# Side-chain swaps in a nanobody against a bacterial DUF3224 protein

The target is a bacterial DUF3224 domain-containing protein: MKRKAKYRIVTIQREMLYVGDEMDHTLTLTAMEGEAVEYQKGVAGEFVSRRSVGFHDRIKGSGPMQGYAVTTFEEGQVYSRYEGQRDAKNKTTTGTWKTYKGVGKLKNIKGQGTFKVSSGTKPDEYILEIDGDYEL

The starting nanobody, numbered straight along its chain, is: QVQLVESGGGVVQPGRSLRLSCAASGFTGSIYYIGWYRQAPGKQRELVASILTLAGLINYADSVKGRFTISRDNSKNTMYLQMNSLKPEDTAVYYCATLEISGGIISLYWGQGTQVTVSS

Predicted structure:
């Protein structure tokens, strides 16, 4: 089953350290919270929240990233691992995701797809767009 | 044991106000989502209002925007729903819900509900 979703996500914690080997080479750990902007209701009921913890390895603002997200619904949760690439020039992050754990009515969920993160209207606010396929 | 107890429901005339409270106890971790839901007879449960506490994001269902206000008092682990300009269509059982993160695990908890009846 193909599904698309859009979230407004906000950074709630950021820790950054310089590596020291290249100009502007940083490692950053971020936590984000999200609310649904567009979402299709499924078997687990209404959306409740989305939360993620991610890691970015950037030189001059660009570079690989990876992390984990949990999406909570009234009667289930789904956990996904994602990885992607930040493009500092276009201020976007794109990549792929795959589910690895389900809870409740989503216990057997399997899914995978792509994502794109772009800037929101405020600092530390972003728009996450997800496109993928889910099976129960 | 996590417990959520709603209060403040009752029978009121259209146009009047009620304030619902949800007292939370038994948490060992952090609460980062607070929500009010309602279910009218023969209908599915629906979101009324929510707060993502760390991000500070507040949402309302379109049907209650401008009339209802969600809030919280962190010192008492209590959340509120102020319901103004009540309509017969607001008649429902109202439930509070929270997400707790404790020991690295995120869990959703529900209260037992409080009845709100708006009738002339």
């Amino acid at each position: 089953m193909k599904r698309k979703a859009k979230y407004r996500i906000v950074t709630i914690q950021r820790e950054m350290l310089y590596v020291g080997d290249e100009m502007d080479h940083t490692l950053t750990l971020t936590a984000m919270e999200g609310e649904a902007v567009e979402y299709q209701k499924g078997v687990a009921g209404e959306f409740v929240s989305r939360r993620s913890v991610g890691f970015h390895d950037r030189i001059k603002g660009s570079g690989p990233m990876q992390g984990y997200a949990v999406t909570t619904f009234e009667e289930g949760q789904v956990y996904s691992r994602y990885e992607g690439q930040r493009d500092a020039k276009n201020k976007t992050t794109t990549g792929t995701w795959k589910t690895y754990k389900g809870v409740g009515k989503l216990k057997n969920i399997k899914g995978q797809g792509t994502f794109k993160v772009s800037s929101g209207t405020k600092p530390d606010e972003y728009i996450l767009e997800i496109d993928g396929d889910y099976e129960l | 044991q996590v417990q959520l107890v709603e209060s403040g429901g009752g029978v009121v005339q259209p146009g009047r106000s009620l304030r619902l409270s949800c007292a939370a106890s038994g948490f060992t971790g952090s609460i980062y989502y607070i929500g009010w839901y309602r279910q009218a007879p023969g209908k599915q449960r629906e979101l009324v209002a929510s707060i993502l506490t760390l991000a500070g994001l507040i949402n309302y269902a379109d049907s209650v925007k401008g009339r209802f206000t969600i809030s919280r008092d962190n010192s008492k682990n209590t959340m509120y729903l102020q319901m103004n300009s009540l309509k017969p269509e607001d008649t429902a059982v109202y439930y509070c819900a929270t997400l707790e993160i404790s020991g690295g695990i995120i869990s959703l908890y529900w209260g037992q509900g409080t009845q709100v009846t708006v009738s002339s």

Every structure and binding verdict here comes from computation, not measurement.

## L to S at position 99

The binder's L99, in CDR3, rests against target V48 and T72. Is serine here better, worse or the same for binding?

About the same, by prediction, so the start remains the running best. S99 only grazes V48, but binder Y32 gains a hydrogen bond to target S49 and binder I106 meets target R51, perhaps compensating.

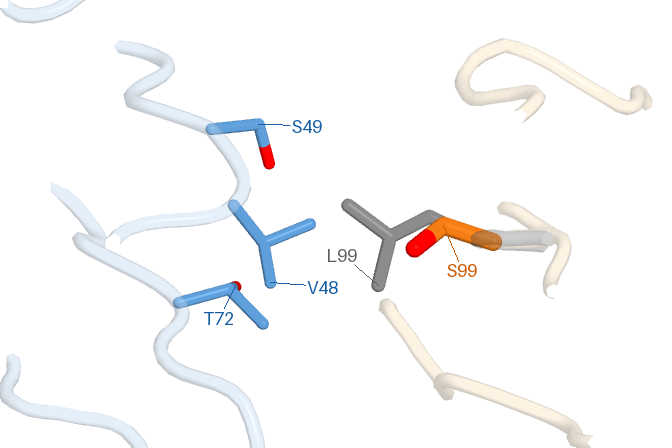
L to S at position 99 by target V48, S49 and T72, with the old side chain gray, the new orange and the target blue. Here and below, any dashes link polar atoms that lie close in one sampled model; the text goes by what most predictions agree on, which may be fewer bonds.

## L to W at position 57, L to T at position 99

In CDR2, L57 touches target V10 and E35, while binder L99 touches target V48 and T72. Does this pair of swaps help, hurt or do neither?

It helps predicted binding and becomes the running best. W57 spreads over target R8, I9, V10, E35 and E125, whereas T99 makes only glancing contacts. The broad ring plausibly covers these strands better, though neither swap is tested alone.

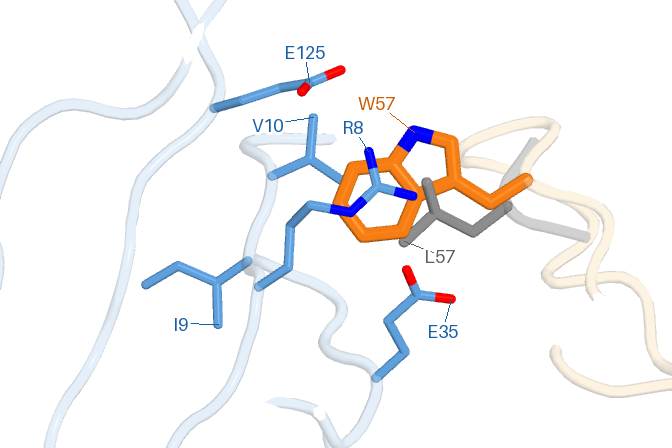
L to W at position 57, with target R8, I9, V10, E35 and E125.

## L to G at position 52

CDR2's L52 lies against target E33. Would you agree that glycine here makes a better binder?

No, it is predicted to bind far worse, and L52 stays. The model cannot place the binder reliably. Removing the side chain may leave a gap and loosen the loop.

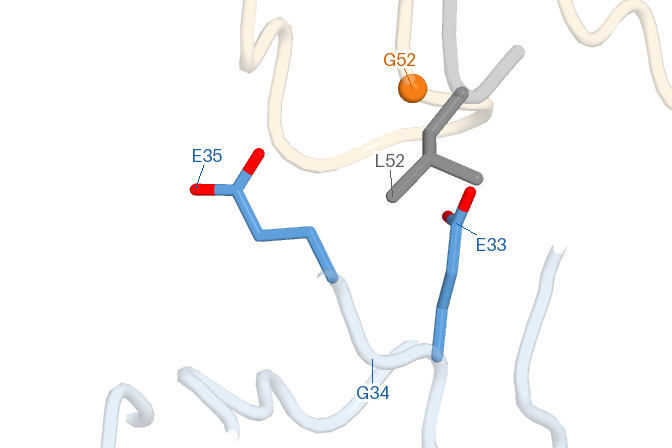
L to G at position 52, with target E33, G34 and E35.

## Y to G at position 33

Suppose CDR1's Y33, which leans on target V48 and S49, becomes glycine. Is the binder poorer?

Yes, far poorer in the prediction, so Y33 stays. No trustworthy complex emerges, possibly because the ring provides important cover for the nonpolar V48.

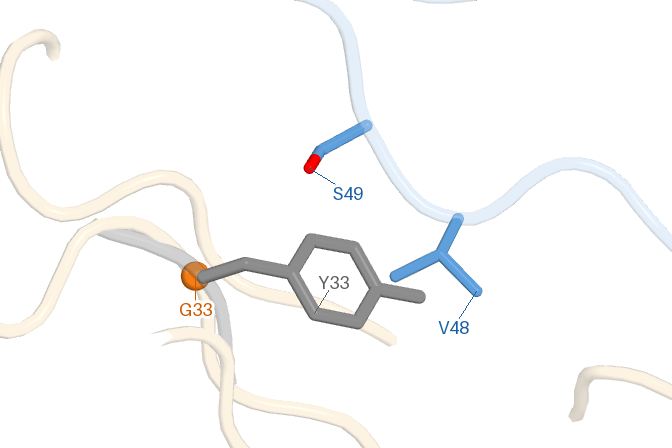
Y to G at position 33, overlaid on the earlier design's pose, with target V48 and S49.

## T to I at position 99

Binder T99 skims target V48, S49 and T72. How would isoleucine change engagement?

Modelled engagement is about unchanged, and T99 stays. I99 sits more snugly against V48 and T72, but binder Y33 loses target S49 and binder I106 loses target R51, which may cancel the gain.

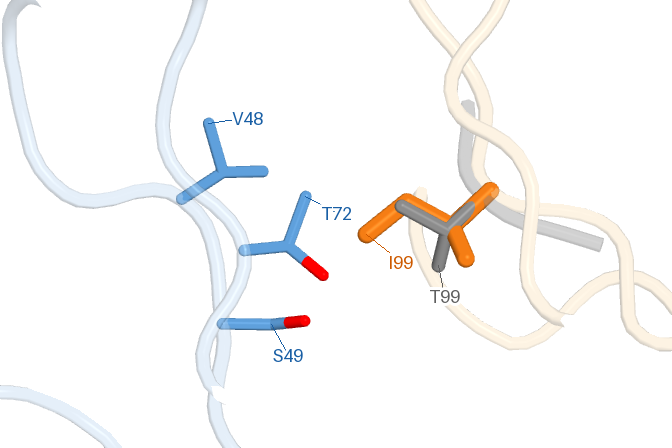
T to I at position 99, with target V48, S49 and T72.

## L to I at position 52, T to N at position 99

Binder L52 meets target E33, and binder T99 brushes the target's V48 patch. What do these swaps do to affinity?

They sharply reduce predicted affinity and are dropped. The binder's placement is uncertain. Isoleucine's branch near the backbone may fit badly, or polar asparagine may be unwelcome beside V48.

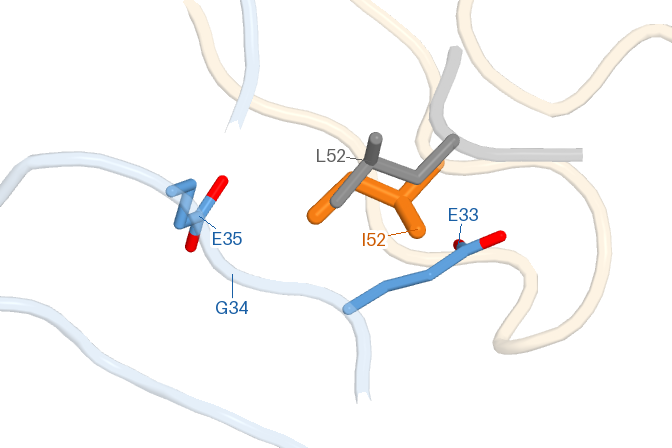
L to I at position 52, with target E33, G34 and E35.

## W to R at position 57

Binder W57 covers target R8, I9, V10, E35 and E125. Is arginine better, worse or the same?

Worse, as computed, so W57 stays. There is no dependable structure to inspect, but a flexible, positive chain may replace the ring poorly, especially near target R8.

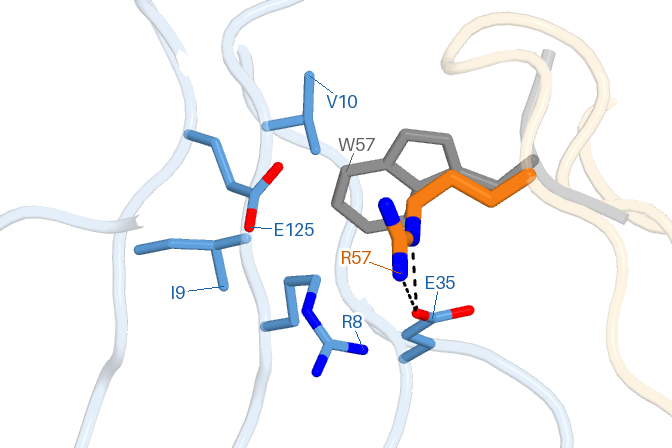
W to R at position 57, with target R8, I9, V10, E35 and E125.

## Y to K at position 33, L to H at position 108

Binder Y33 contacts target V48 and S49, and CDR3's L108 contacts target V48, T72 and E74. Are these swaps helpful, harmful or neutral?

Very harmful to predicted binding, and neither is kept. The model settles on no clear arrangement. Both put more polar groups beside V48, a plausible cost that cannot be assigned to either alone.

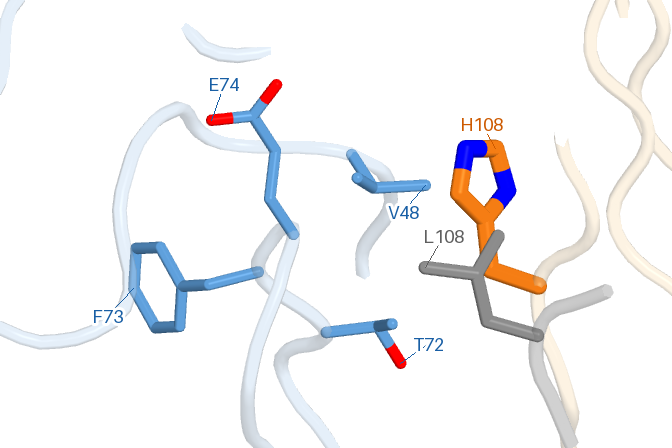
L to H at position 108, with target V48, T72, F73 and E74.

## W to N at position 57

Binder W57 lies across target R8, I9, V10 and their neighbors. Is it fair to claim that asparagine binds better?

No, it is expected to bind worse, and W57 remains. Its contacts are unresolved, but a small amide probably cannot cover the surface that tryptophan does.

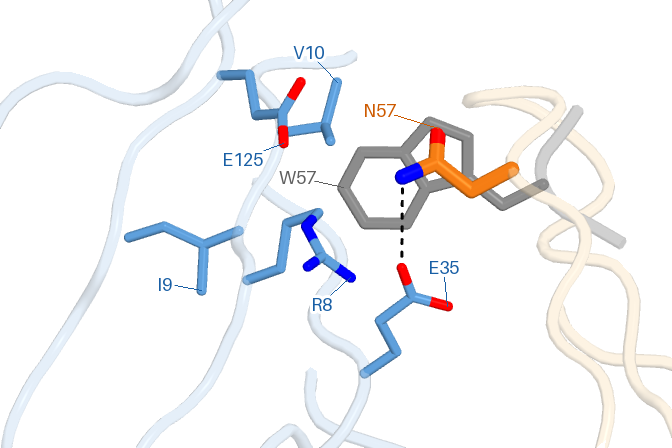
W to N at position 57, with target R8, I9, V10, E35 and E125.

## L to Q at position 54, N to D at position 59

In CDR2, L54 touches target I12 and N59 hydrogen-bonds to target E35. With both swapped, would the binder be poorer?

Yes, much poorer by prediction, with no reliable docking, so both are discarded. Aspartate may repel E35, and glutamine may suit the oily I12 less well. Either or both could be responsible.

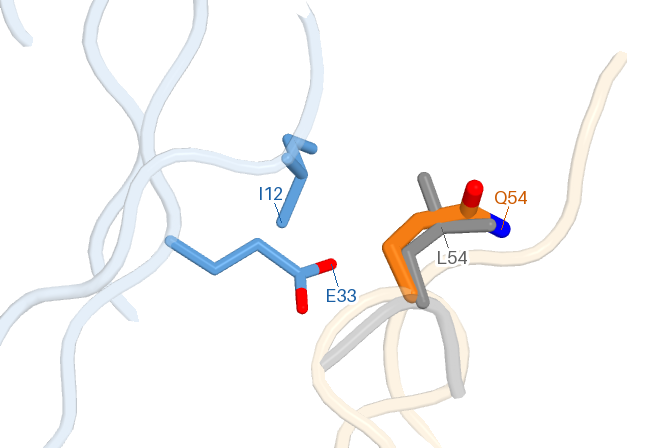
L to Q at position 54, with target I12 and E33.

## L to I at position 52, W to L at position 57

Binder L52 touches target E33, while binder W57 covers the target strands around V10. How would these swaps alter engagement?

They greatly weaken modelled engagement and are not kept. The complex is uncertain. Leucine at 57 gives a defined interface in the starting design, so suspicion falls partly on I52, alongside the lost ring.

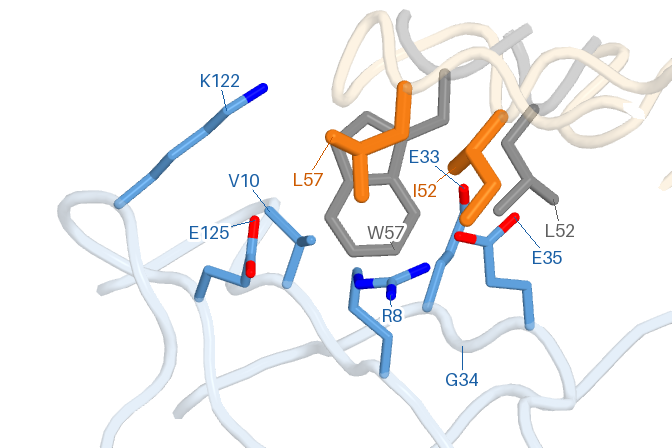
W to L at position 57 and L to I at position 52, with target R8, V10, E33, G34, E35, K122 and E125.

## Y to S at position 32

In the running best, CDR1's Y32 rests on target R51. What does serine do to affinity?

It raises predicted affinity, giving a new running best. S32 just brushes target E33, and binder Y33 loses its contact with target S49. These contacts do not explain the gain.

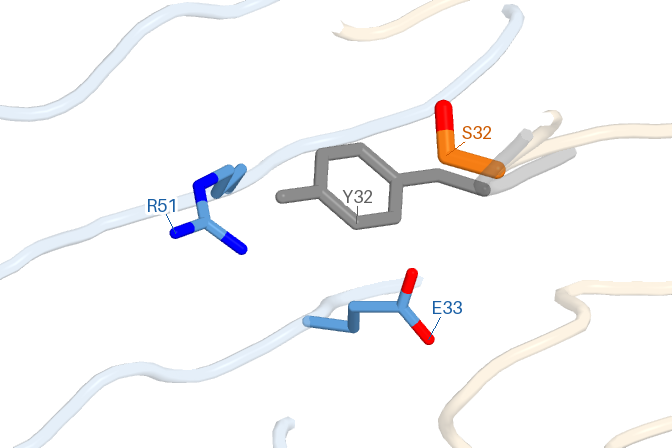
Y to S at position 32, with target E33 and R51.

## T to A at position 53

CDR2's T53 has no lasting contact with the target. Is alanine better, worse or the same?

About the same in the prediction, so T53 stays. A53 scarcely reaches target E33, suggesting that this side chain contributes little directly.

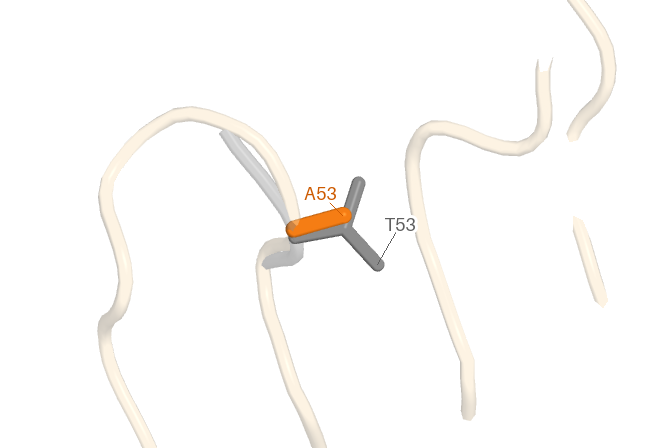
T to A at position 53, with no target residue near enough to draw.

## Y to W at position 33, L to H at position 108

Binder Y33 now touches target V48, and binder L108 touches target V48, T72 and E74. Does this pair help, hurt or make no difference?

It hurts predicted binding and is dropped. W33 contacts target V48 and S49 and hydrogen-bonds to the V48 backbone, while H108 keeps leucine's partners. In the framework, Y37 gains a hydrogen bond to target E74 and R45 a salt bridge to target E75, but Q44 loses its bond to target K41. The added contacts leave the decline unexplained, though burying polar histidine may carry a cost.

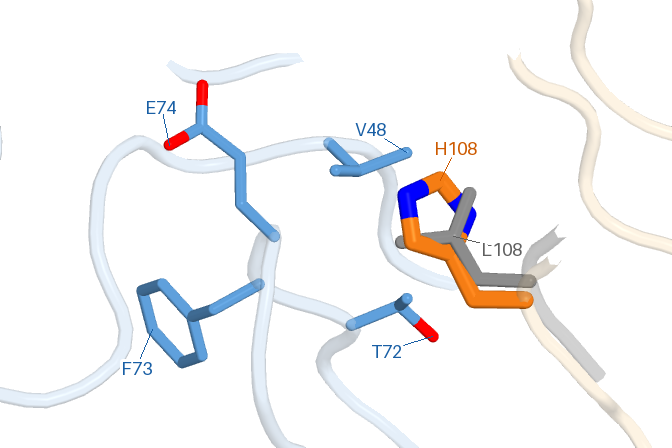
L to H at position 108, with target V48, T72, F73 and E74.

## L to K at position 52, T to L at position 99

Binder L52 meets target E33, and binder T99 lightly touches target V48, S49 and T72. Would you agree that these swaps improve binding?

Yes, the design is predicted to bind better and becomes the running best. K52 keeps E33, reaches target S49, forms a salt bridge with target E35 and hydrogen-bonds to the V48 backbone. L99 fits against V48 and T72, while binder W57 trades target E125 for E33 and G34. Lysine's reach and charge probably suit this acidic patch, although its effect is not isolated.

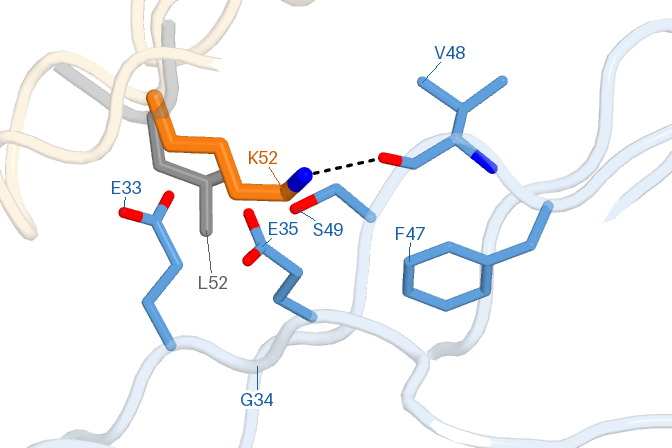
L to K at position 52, with target E33, G34, E35, F47, V48 and S49.

## I to T at position 101

Suppose CDR3's I101, which lies against target R51, becomes threonine. Is the binder poorer?

No, it is better by prediction, and the swap is kept. T101 makes no steady target contact, so no new interaction explains this. A smaller, polar residue may simply sit more comfortably near R51 and water.

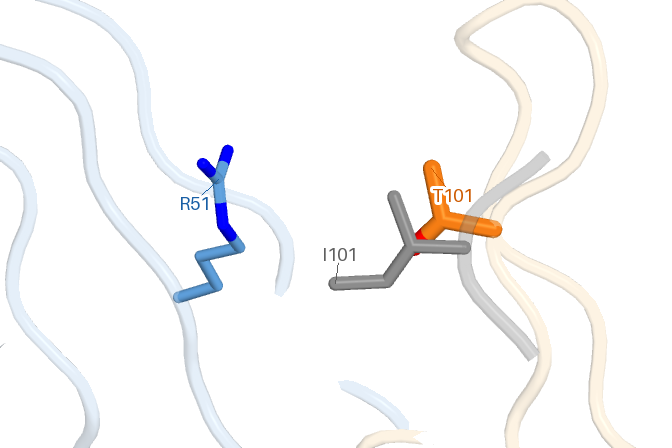
I to T at position 101, with target R51.

## What does this target want from a binder?

The best design overall differs from the start by S32, K52, W57 and T101, with position 99 back at leucine. It is predicted to bind far better than the start, through a confidently modelled interface.

Its sequence is: QVQLVESGGGVVQPGRSLRLSCAASGFTGSISYIGWYRQAPGKQRELVASIKTLAGWINYADSVKGRFTISRDNSKNTMYLQMNSLKPEDTAVYYCATLETSGGIISLYWGQGTQVTVSS

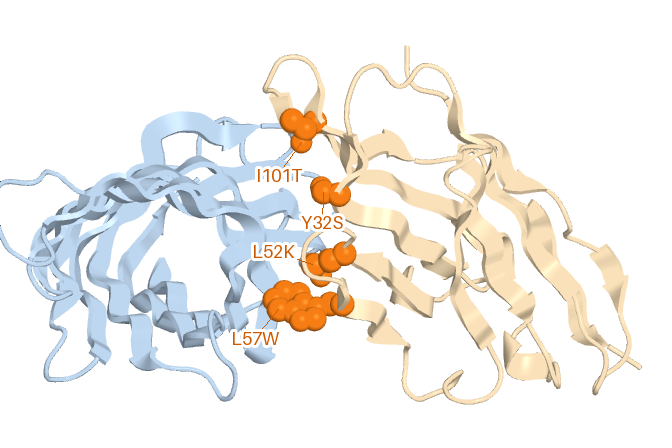
The whole final complex, with the target pale blue, the binder pale orange and side chains that differ from the start as orange spheres.

In CDR2, the predictions favor a broad aromatic ring at 57 over target R8, I9 and V10, and a long, positive side chain at 52 beside target E33 and E35. The best design also retains nonpolar L54 against target I12 and neutral N59 bonded to target E35.

Around target V48 and T72, they favor keeping the binder's aromatic Y33 and nonpolar L108. Position 99 is more forgiving, accepting leucine, isoleucine, threonine or serine. At binder positions 32 and 101, small polar residues are preferred to bulky ones against target R51. Framework Y37, R45 and W110 meet target E74, while the backbones of binder A55 and I106 bond to target E33 and Q77, respectively.

The predictions argue against glycine at binder position 33 or 52, and arginine or asparagine at 57. Binder I52, Q54, D59, N99, K33, W33 and H108 also merit caution, though each appears only in paired swaps.